The target was an archaeal DUF429 domain-containing protein, with the sequence: MMDHQESEEIVVGVDPGVCRFNTEIRARARDEKIIITIKSDCPAVEDLGKCIKEIDPVSALAMPYSRNPIYLKAGKVLKHSTCPVPMAILKCIEVAAGLALKRDVIVKFRM

The starting design was an 87-residue minibinder: VSEREALEVEHHARKFVLLYLIFTNKSTDEVVDEMVEYAVRQGYNARFTRRVGRKIKRKLKGKSKSLRNVKRIVREAVEEAFEEEAQ

Predicted complex (target, then binder):
Amino acid sequence: MMDHQESEEIVVGVDPGVCRFNTEIRARARDEKIIITIKSDCPAVEDLGKCIKEIDPVSALAMPYSRNPIYLKAGKVLKHSTCPVPMAILKCIEVAAGLALKRDVIVKFRM
Amino acid sequence: VSEREALEVEHHARKFVLLYLIFTNKSTDEVVDEMVEYAVRQGYNARFTRRVGRKIKRKLKGKSKSLRNVKRIVREAVEEAFEEEAQ
Repeated sequence: MMDHQESEEIVVGVDPGVCRFNTEIRARARDEKIIITIKSDCPAVEDLGKCIKEIDPVSALAMPYSRNPIYLKAGKVLKHSTCPVPMAILKCIEVAAGLALKRDVIVKFRM
Repeated sequence: VSEREALEVEHHARKFVLLYLIFTNKSTDEVVDEMVEYAVRQGYNARFTRRVGRKIKRKLKGKSKSLRNVKRIVREAVEEAFEEEAQ
């Protein structure tokens, strides 16, 4: 039985470090697509979100890394190569698609 | 293996097998063998993961490489392997 509430919404909050522009990514599986909503303090990330509102999860996770469509779209729009948002979008998508469990990705400066 | 570890192997296998079958020219057997090798290097139980791999190879014969089919087949393989280990 297909309906619009088969899966839970996946929510990822992104703390960008010194950039300070926070982003929230929401993803939900629906009819074999992933529905994505992005809210961000960063205008470039807001623009990226407009390009990726609905996507096929297999296409979104395409290999190889250098030709992945999310990274390619991000490269046209984002201002800084160190922005963590494109990776966070992919993590949100893979979890929403049932291809990964939730597990935080952490990059931590050591003493 | 615990229920949590089986679930982790399941999701690793879903992602690895689906993406490598679609985006590389590798055979099903090569993809599954690599999936198992990576899972064991990641620290998952070797005997369990190899059993899962053998079941996936068998169950994928003649099936389309869709997200739905890979998810179902991997779940079945993991559930069967988990039940067999408990006996």

The target site combined a largely nonpolar stretch from P57 to M63 with a second running from E94 and A97, in a helix, into the loop G98 to L101. Binder helix 1 spanned both. Its L7, H11 and L18 lay against the loop, R14 hydrogen-bonded to the backbone of target G98, and K15 formed a salt bridge with target E94. Farther along, binder L19, Y20, I22 and F23 covered target V58 and L61 to M63. From helix 4, binder L67, R68 and K71 reached target L99, E32 and A97, respectively.

All structures and binding outcomes described here were computational predictions, not measurements. Each variant was compared with the parent sequence, meaning the best design up to that point.

## Variant 1: K15->E, F23->M

The pair K15->E and F23->M ranked far below the parent sequence, and no reliable complex emerged. Binder K15 had paired with target E94, so glutamate probably turned attraction into repulsion. Methionine also removed the flat ring that had covered target V58, A62 and M63, and either change could have been responsible.

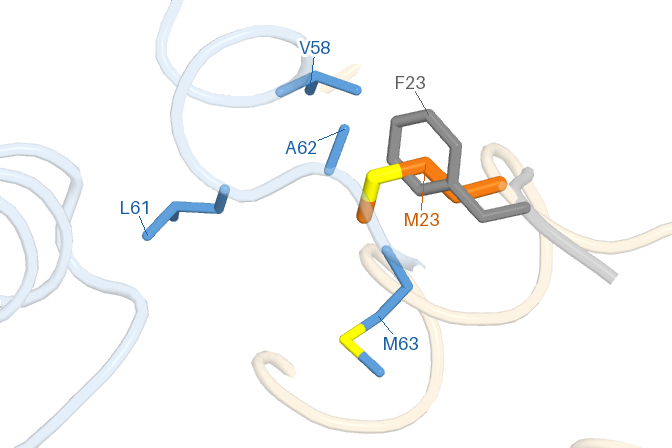
Binder F23->M, with the old side chain in gray, the new one in orange, and target V58, L61, A62 and M63 in blue. The close-ups each come from a single predicted structure, whose polar contacts are dashed; a bond that most other predictions lack is treated as absent in the text.

## Variant 2: R14->S, K15->V

Computed binding fell sharply with R14->S and K15->V, and the binder's placement became uncertain. Serine was probably too short to reach the backbone of target G98 as arginine had, while valine had no charge to offer target E94.

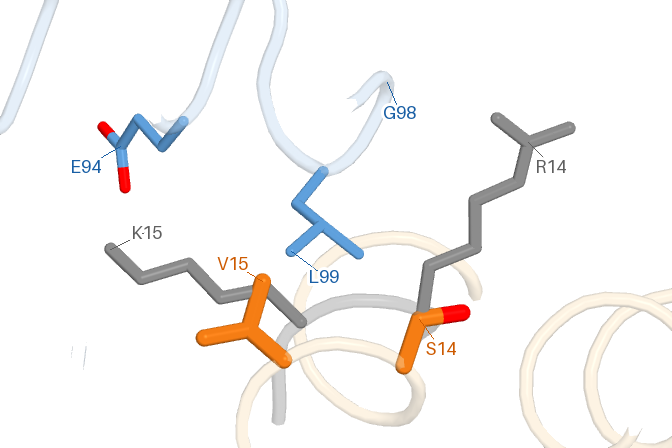
Binder K15->V and R14->S beside target E94, G98 and L99.

## Variant 3: L18->G, I22->H, K71->R

Combining L18->G, I22->H and K71->R gave a design that scored far below the parent sequence. The original residues had met target L99, V58 and the A97 backbone, respectively, but the new contacts could not be established. Glycine was a plausible liability, since it removes a nonpolar side chain and tends to destabilize helices.

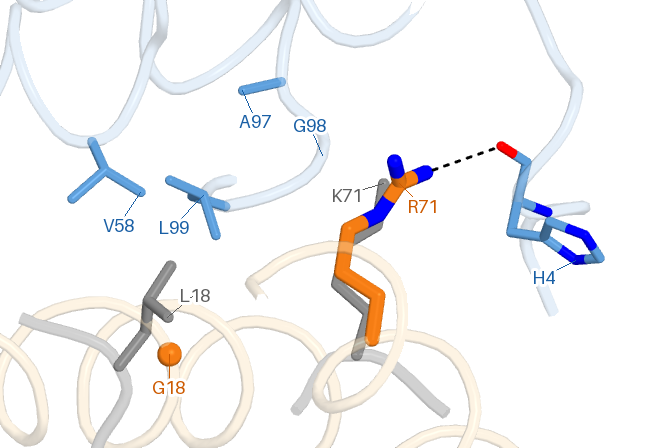
Binder K71->R and L18->G with target V58, A97, G98 and L99.

## Variant 4: E8->L, F23->Q, K71->L

Together, E8->L, F23->Q and K71->L were expected to reduce affinity greatly, and they yielded no dependable binding geometry. Binder E8 had only grazed target L101, making the other substitutions likelier causes. Glutamine brought a polar amide to a position facing nonpolar surface, and leucine could not reproduce the lysine's hydrogen bond to the backbone of target A97.

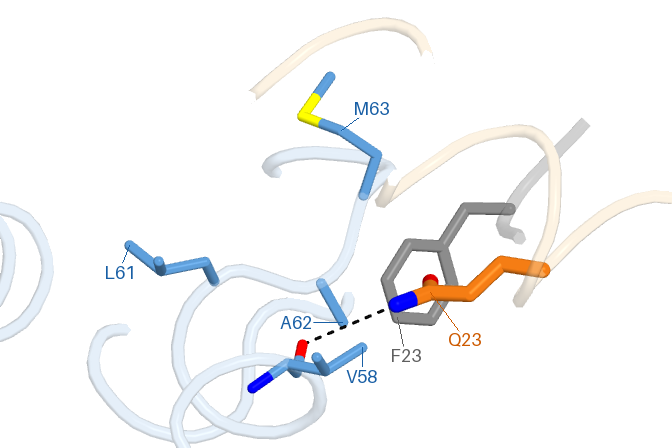
Binder F23->Q near target V58, L61, A62 and M63.

## Variant 5: H11->L, K71->Y

With H11->L and K71->Y, the design ranked much lower and could not be placed with confidence. The ring of binder H11 had rested on target L99, A100 and L101, where a branched leucine may have fitted less well. Tyrosine may also have been too rigid to reach the target A97 backbone as lysine had.

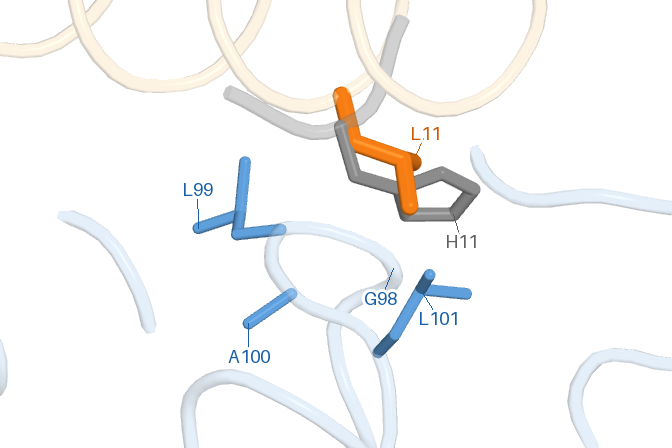
Binder H11->L alongside target G98, L99, A100 and L101.

## Variant 6: R4->N, F23->A

The substitutions R4->N and F23->A sent computed binding down steeply. Binder position 4 lost only a glancing contact with target L101. At position 23, however, a ring spanning target V58, A62 and M63 became a methyl group that scarcely reached M63. This lost packing was the likelier cause, and a new contact between binder L18 and target V58 did not make up the difference.

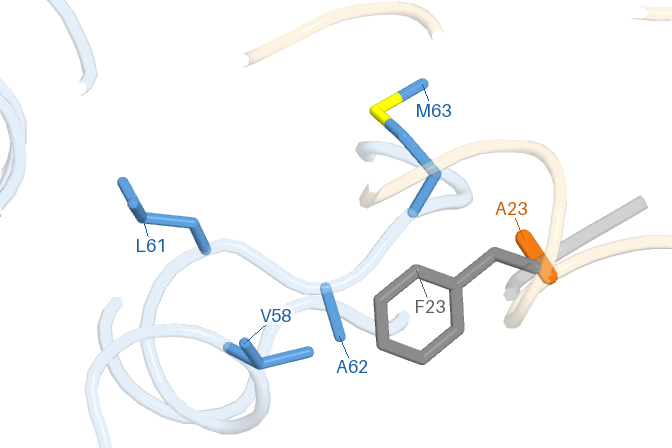
Binder F23->A with target V58, L61, A62 and M63.

## Variant 7: R14->L, K71->Y

A variant carrying R14->L and K71->Y scored far below the parent sequence. Binder R14 and K71 had hydrogen-bonded to the backbone of neighboring target residues, G98 and A97. Long, positively charged side chains suit exposed carbonyl oxygens, so replacing both may have loosened this region, although no trustworthy structure was available to confirm it.

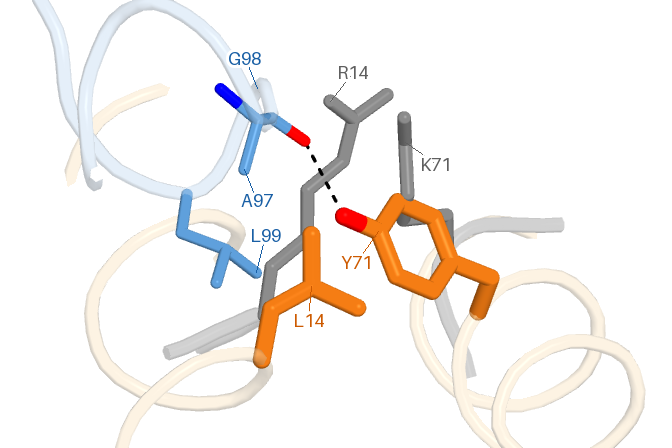
Binder K71->Y and R14->L near target A97, G98 and L99.

## Variant 8: H11->S, Y20->L, F23->Y

Predicted affinity dropped greatly with H11->S, Y20->L and F23->Y, and the bound arrangement was unresolved. Serine offered much less surface than histidine to target L99 through L101, and leucine removed a ring that had touched target M63. The effect of the hydroxyl added at binder position 23 could not be separated from these changes.

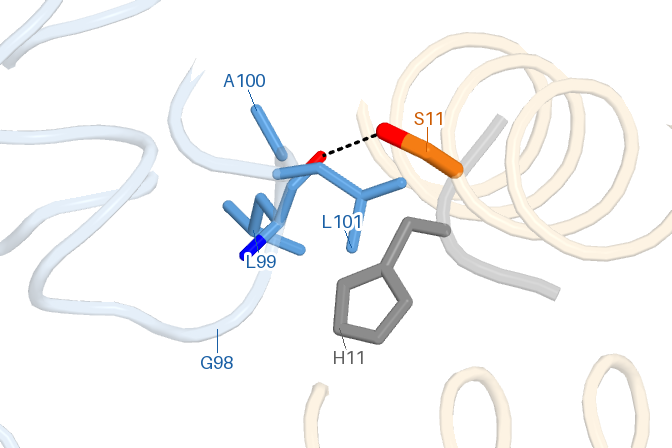
Binder H11->S beside target G98, L99, A100 and L101.

## Variant 9: L7->I, H11->V, L67->E

The set L7->I, H11->V and L67->E ranked lower than the parent sequence. Binder V11 kept the histidine's partners, but I7 no longer held target L101. Binder position 67 exchanged packing against target L99 for a negative charge near target D56, which probably repelled it. Target L99 also lost contact with binder L18, although binder R14 now leaned against it.

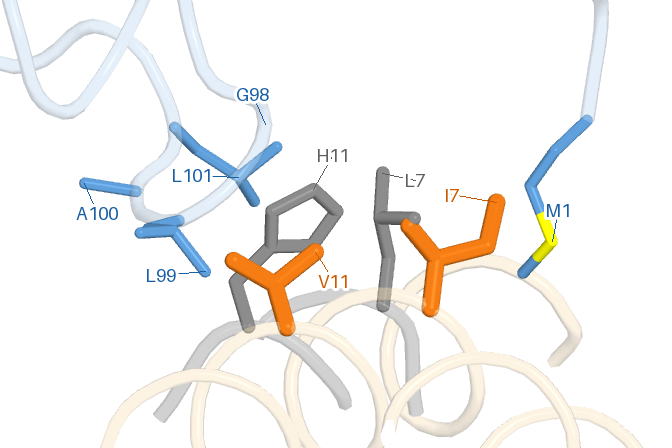
Binder H11->V and L7->I with target M1 and G98 to L101.

## Variant 10: K15->F, F23->H

Introducing K15->F and F23->H was expected to reduce affinity severely, and no convincing complex was obtained. Phenylalanine at binder position 15 could not pair with the charge of target E94. Histidine kept a ring at position 23, but a smaller, more polar one that may have suited target V58, A62 and M63 less well.

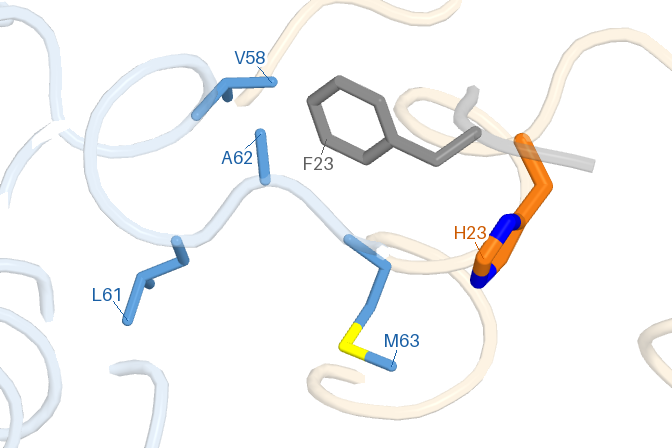
Binder F23->H alongside target V58, L61, A62 and M63.

## Variant 11: K15->E, I22->T, F23->Y

The design with K15->E, I22->T and F23->Y scored far below the parent sequence. Binder T22 still touched target V58, now joined by binder L18, and Y23 retained the phenylalanine's packing while adding a hydrogen bond to the V58 backbone. Binder E15, however, sat against the similarly charged target E94. Replacing a salt bridge with repulsion probably outweighed any gains.

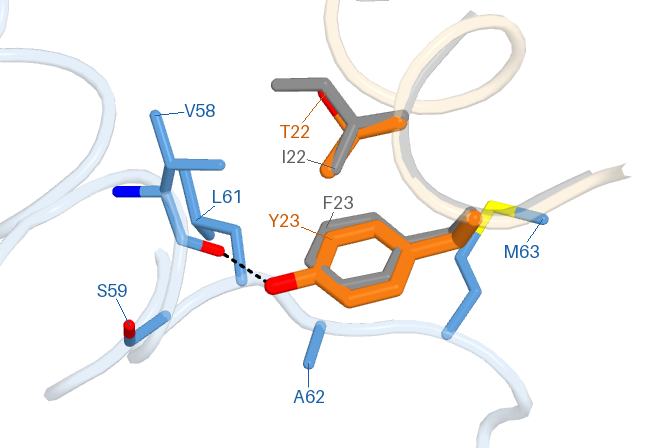
Binder F23->Y and I22->T near target V58, S59, L61, A62 and M63.

## Variant 12: K15->E, L19->P

Computed binding went far down with K15->E and L19->P, leaving the binder's orientation in doubt. Besides reversing the charge that had faced target E94, this variant removed the leucine that had covered target L61. Proline lacks a backbone amide hydrogen and may also have distorted binder helix 1.

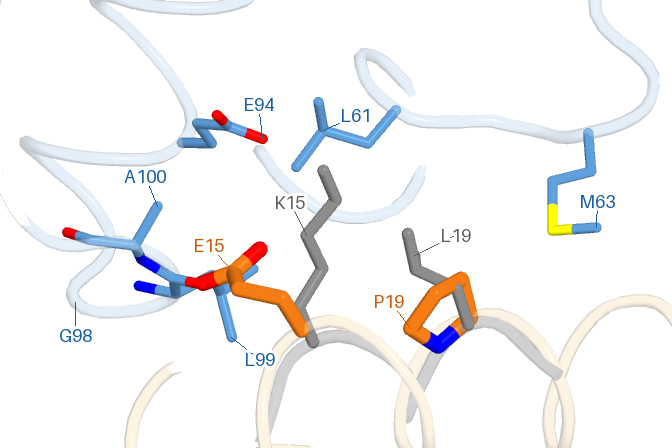
Binder K15->E and L19->P, laid onto the parent's pose, with target L61, M63, E94 and G98 to A100.

## Variant 13: E8->H, Y20->E

Pairing E8->H with Y20->E produced a much lower ranking. Binder H8 made fuller contact with target L101, but the binder shifted, E20 found no stable partner, and F23 also lost its hold on target M63. A carboxylate was probably a poor replacement for a ring beside this nonpolar methionine. The starting design therefore remained the parent sequence.

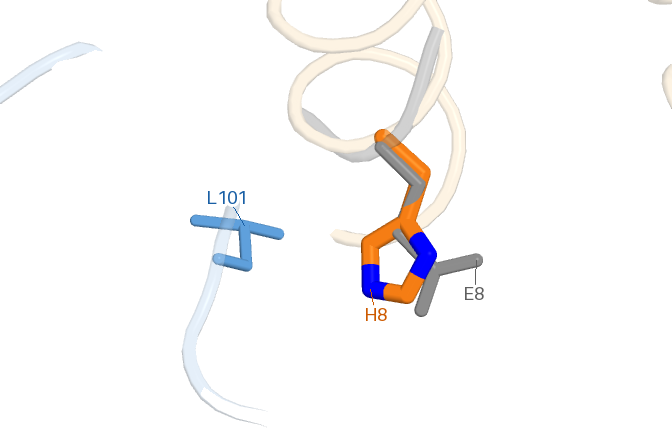
Binder E8->H beside target L101.

## Variant 14: Y20->H, V40->I

The variant bearing Y20->H and V40->I ranked higher and became the parent sequence. Binder H20 lay against target M63 as tyrosine had, suggesting that a smaller ring sufficed there. Position 40, in binder helix 2, made no lasting target contact before or after. The contacts thus did not explain the gain, and neither substitution could be credited alone.

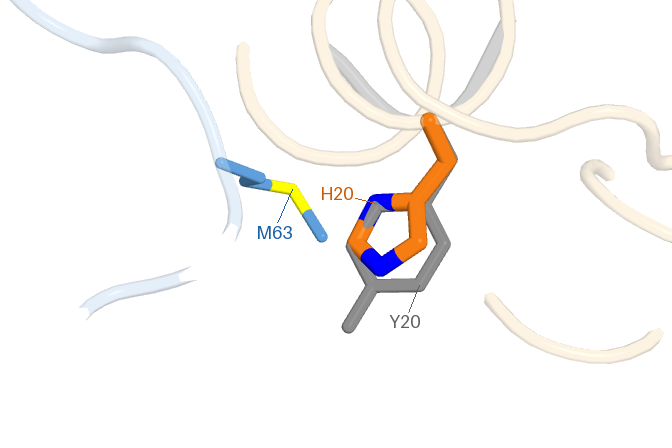
Binder Y20->H next to target M63.

## Variant 15: I22->H, F23->Y

Adding I22->H and F23->Y raised computed binding, and both were carried forward. Binder H22 maintained contact with target V58, and binder L18 gained it. Y23 preserved the aromatic packing against target V58, A62 and M63 while hydrogen-bonding to the V58 backbone, a plausible source of improvement. Each substitution had appeared in much poorer designs (variant 3 for H22, variants 8 and 11 for Y23), showing how a combination can mislead about its individual members.

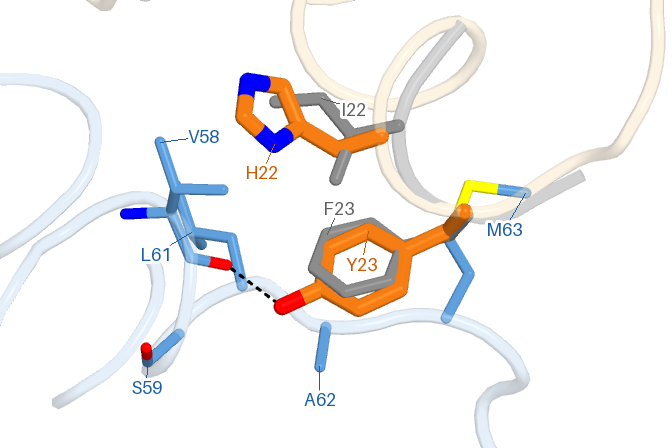
Binder F23->Y and I22->H with target V58, S59, L61, A62 and M63.

## Variant 16: H11->Y, T28->I, Y38->Q

With H11->Y, T28->I and Y38->Q, the design scored above the parent sequence, and all three were kept. Binder Y11 still covered target L99, A100 and L101 and also reached G98, so the larger ring may have matched the loop more fully. Positions 28 and 38, in binder helix 2, had no persistent target contacts in either design, although indirect contributions remained possible.

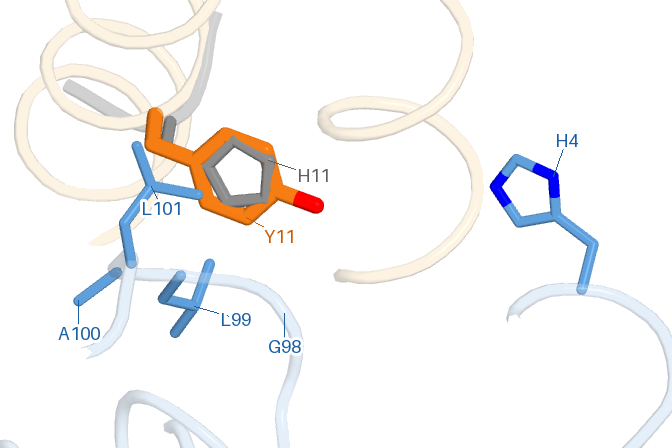
Binder H11->Y near target H4 and G98 to L101.

## The resulting design

Variant 16 was the best design overall, ranking far above the start with a confidently predicted interface. Its sequence was: VSEREALEVEYHARKFVLLHLHYTNKSIDEVVDEMVEQAIRQGYNARFTRRVGRKIKRKLKGKSKSLRNVKRIVREAVEEAFEEEAQ

It carried H11->Y, Y20->H, I22->H and F23->Y at the interface, with T28->I, Y38->Q and V40->I in helix 2.

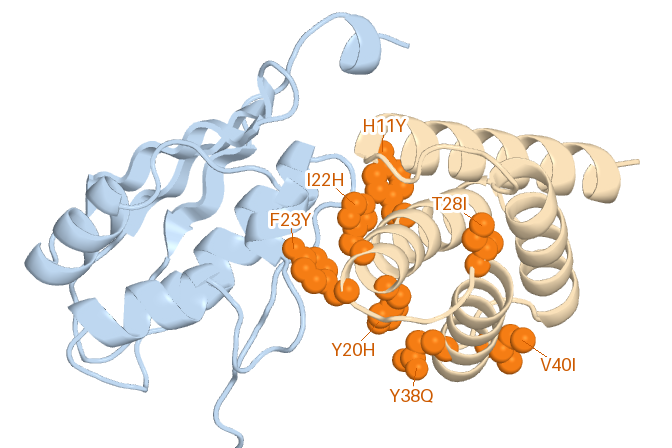
The final complex, with the target in pale blue, the binder in pale orange, and side chains that differ from the start as orange spheres.

For this target, the predictions favored a helix that covered both nonpolar patches and supplied well-placed polar partners. At the target's G98 to L101 loop, this meant a broad aromatic ring at binder position 11, flanked by leucines at 7 and 18 and supported by L67. At target V58 to M63, it meant leucine at binder position 19, a ring such as histidine at 20, and a large aromatic residue at 23, preferably tyrosine together with histidine at 22. The highest-ranking designs also retained long, positively charged side chains: binder K15 and R68 for target E94 and E32, and binder R14 and K71 for the target backbone at G98 and A97. R68 was never varied, so its importance was untested.

The predictions disfavored designs with acidic residues at binder positions 15, 20 or 67, small side chains at 11 or 23, glycine or proline within helix 1, or replacements for R14, K15 or K71. Because every variant combined substitutions, each of these preferences remained an inference from rankings and modelled contacts.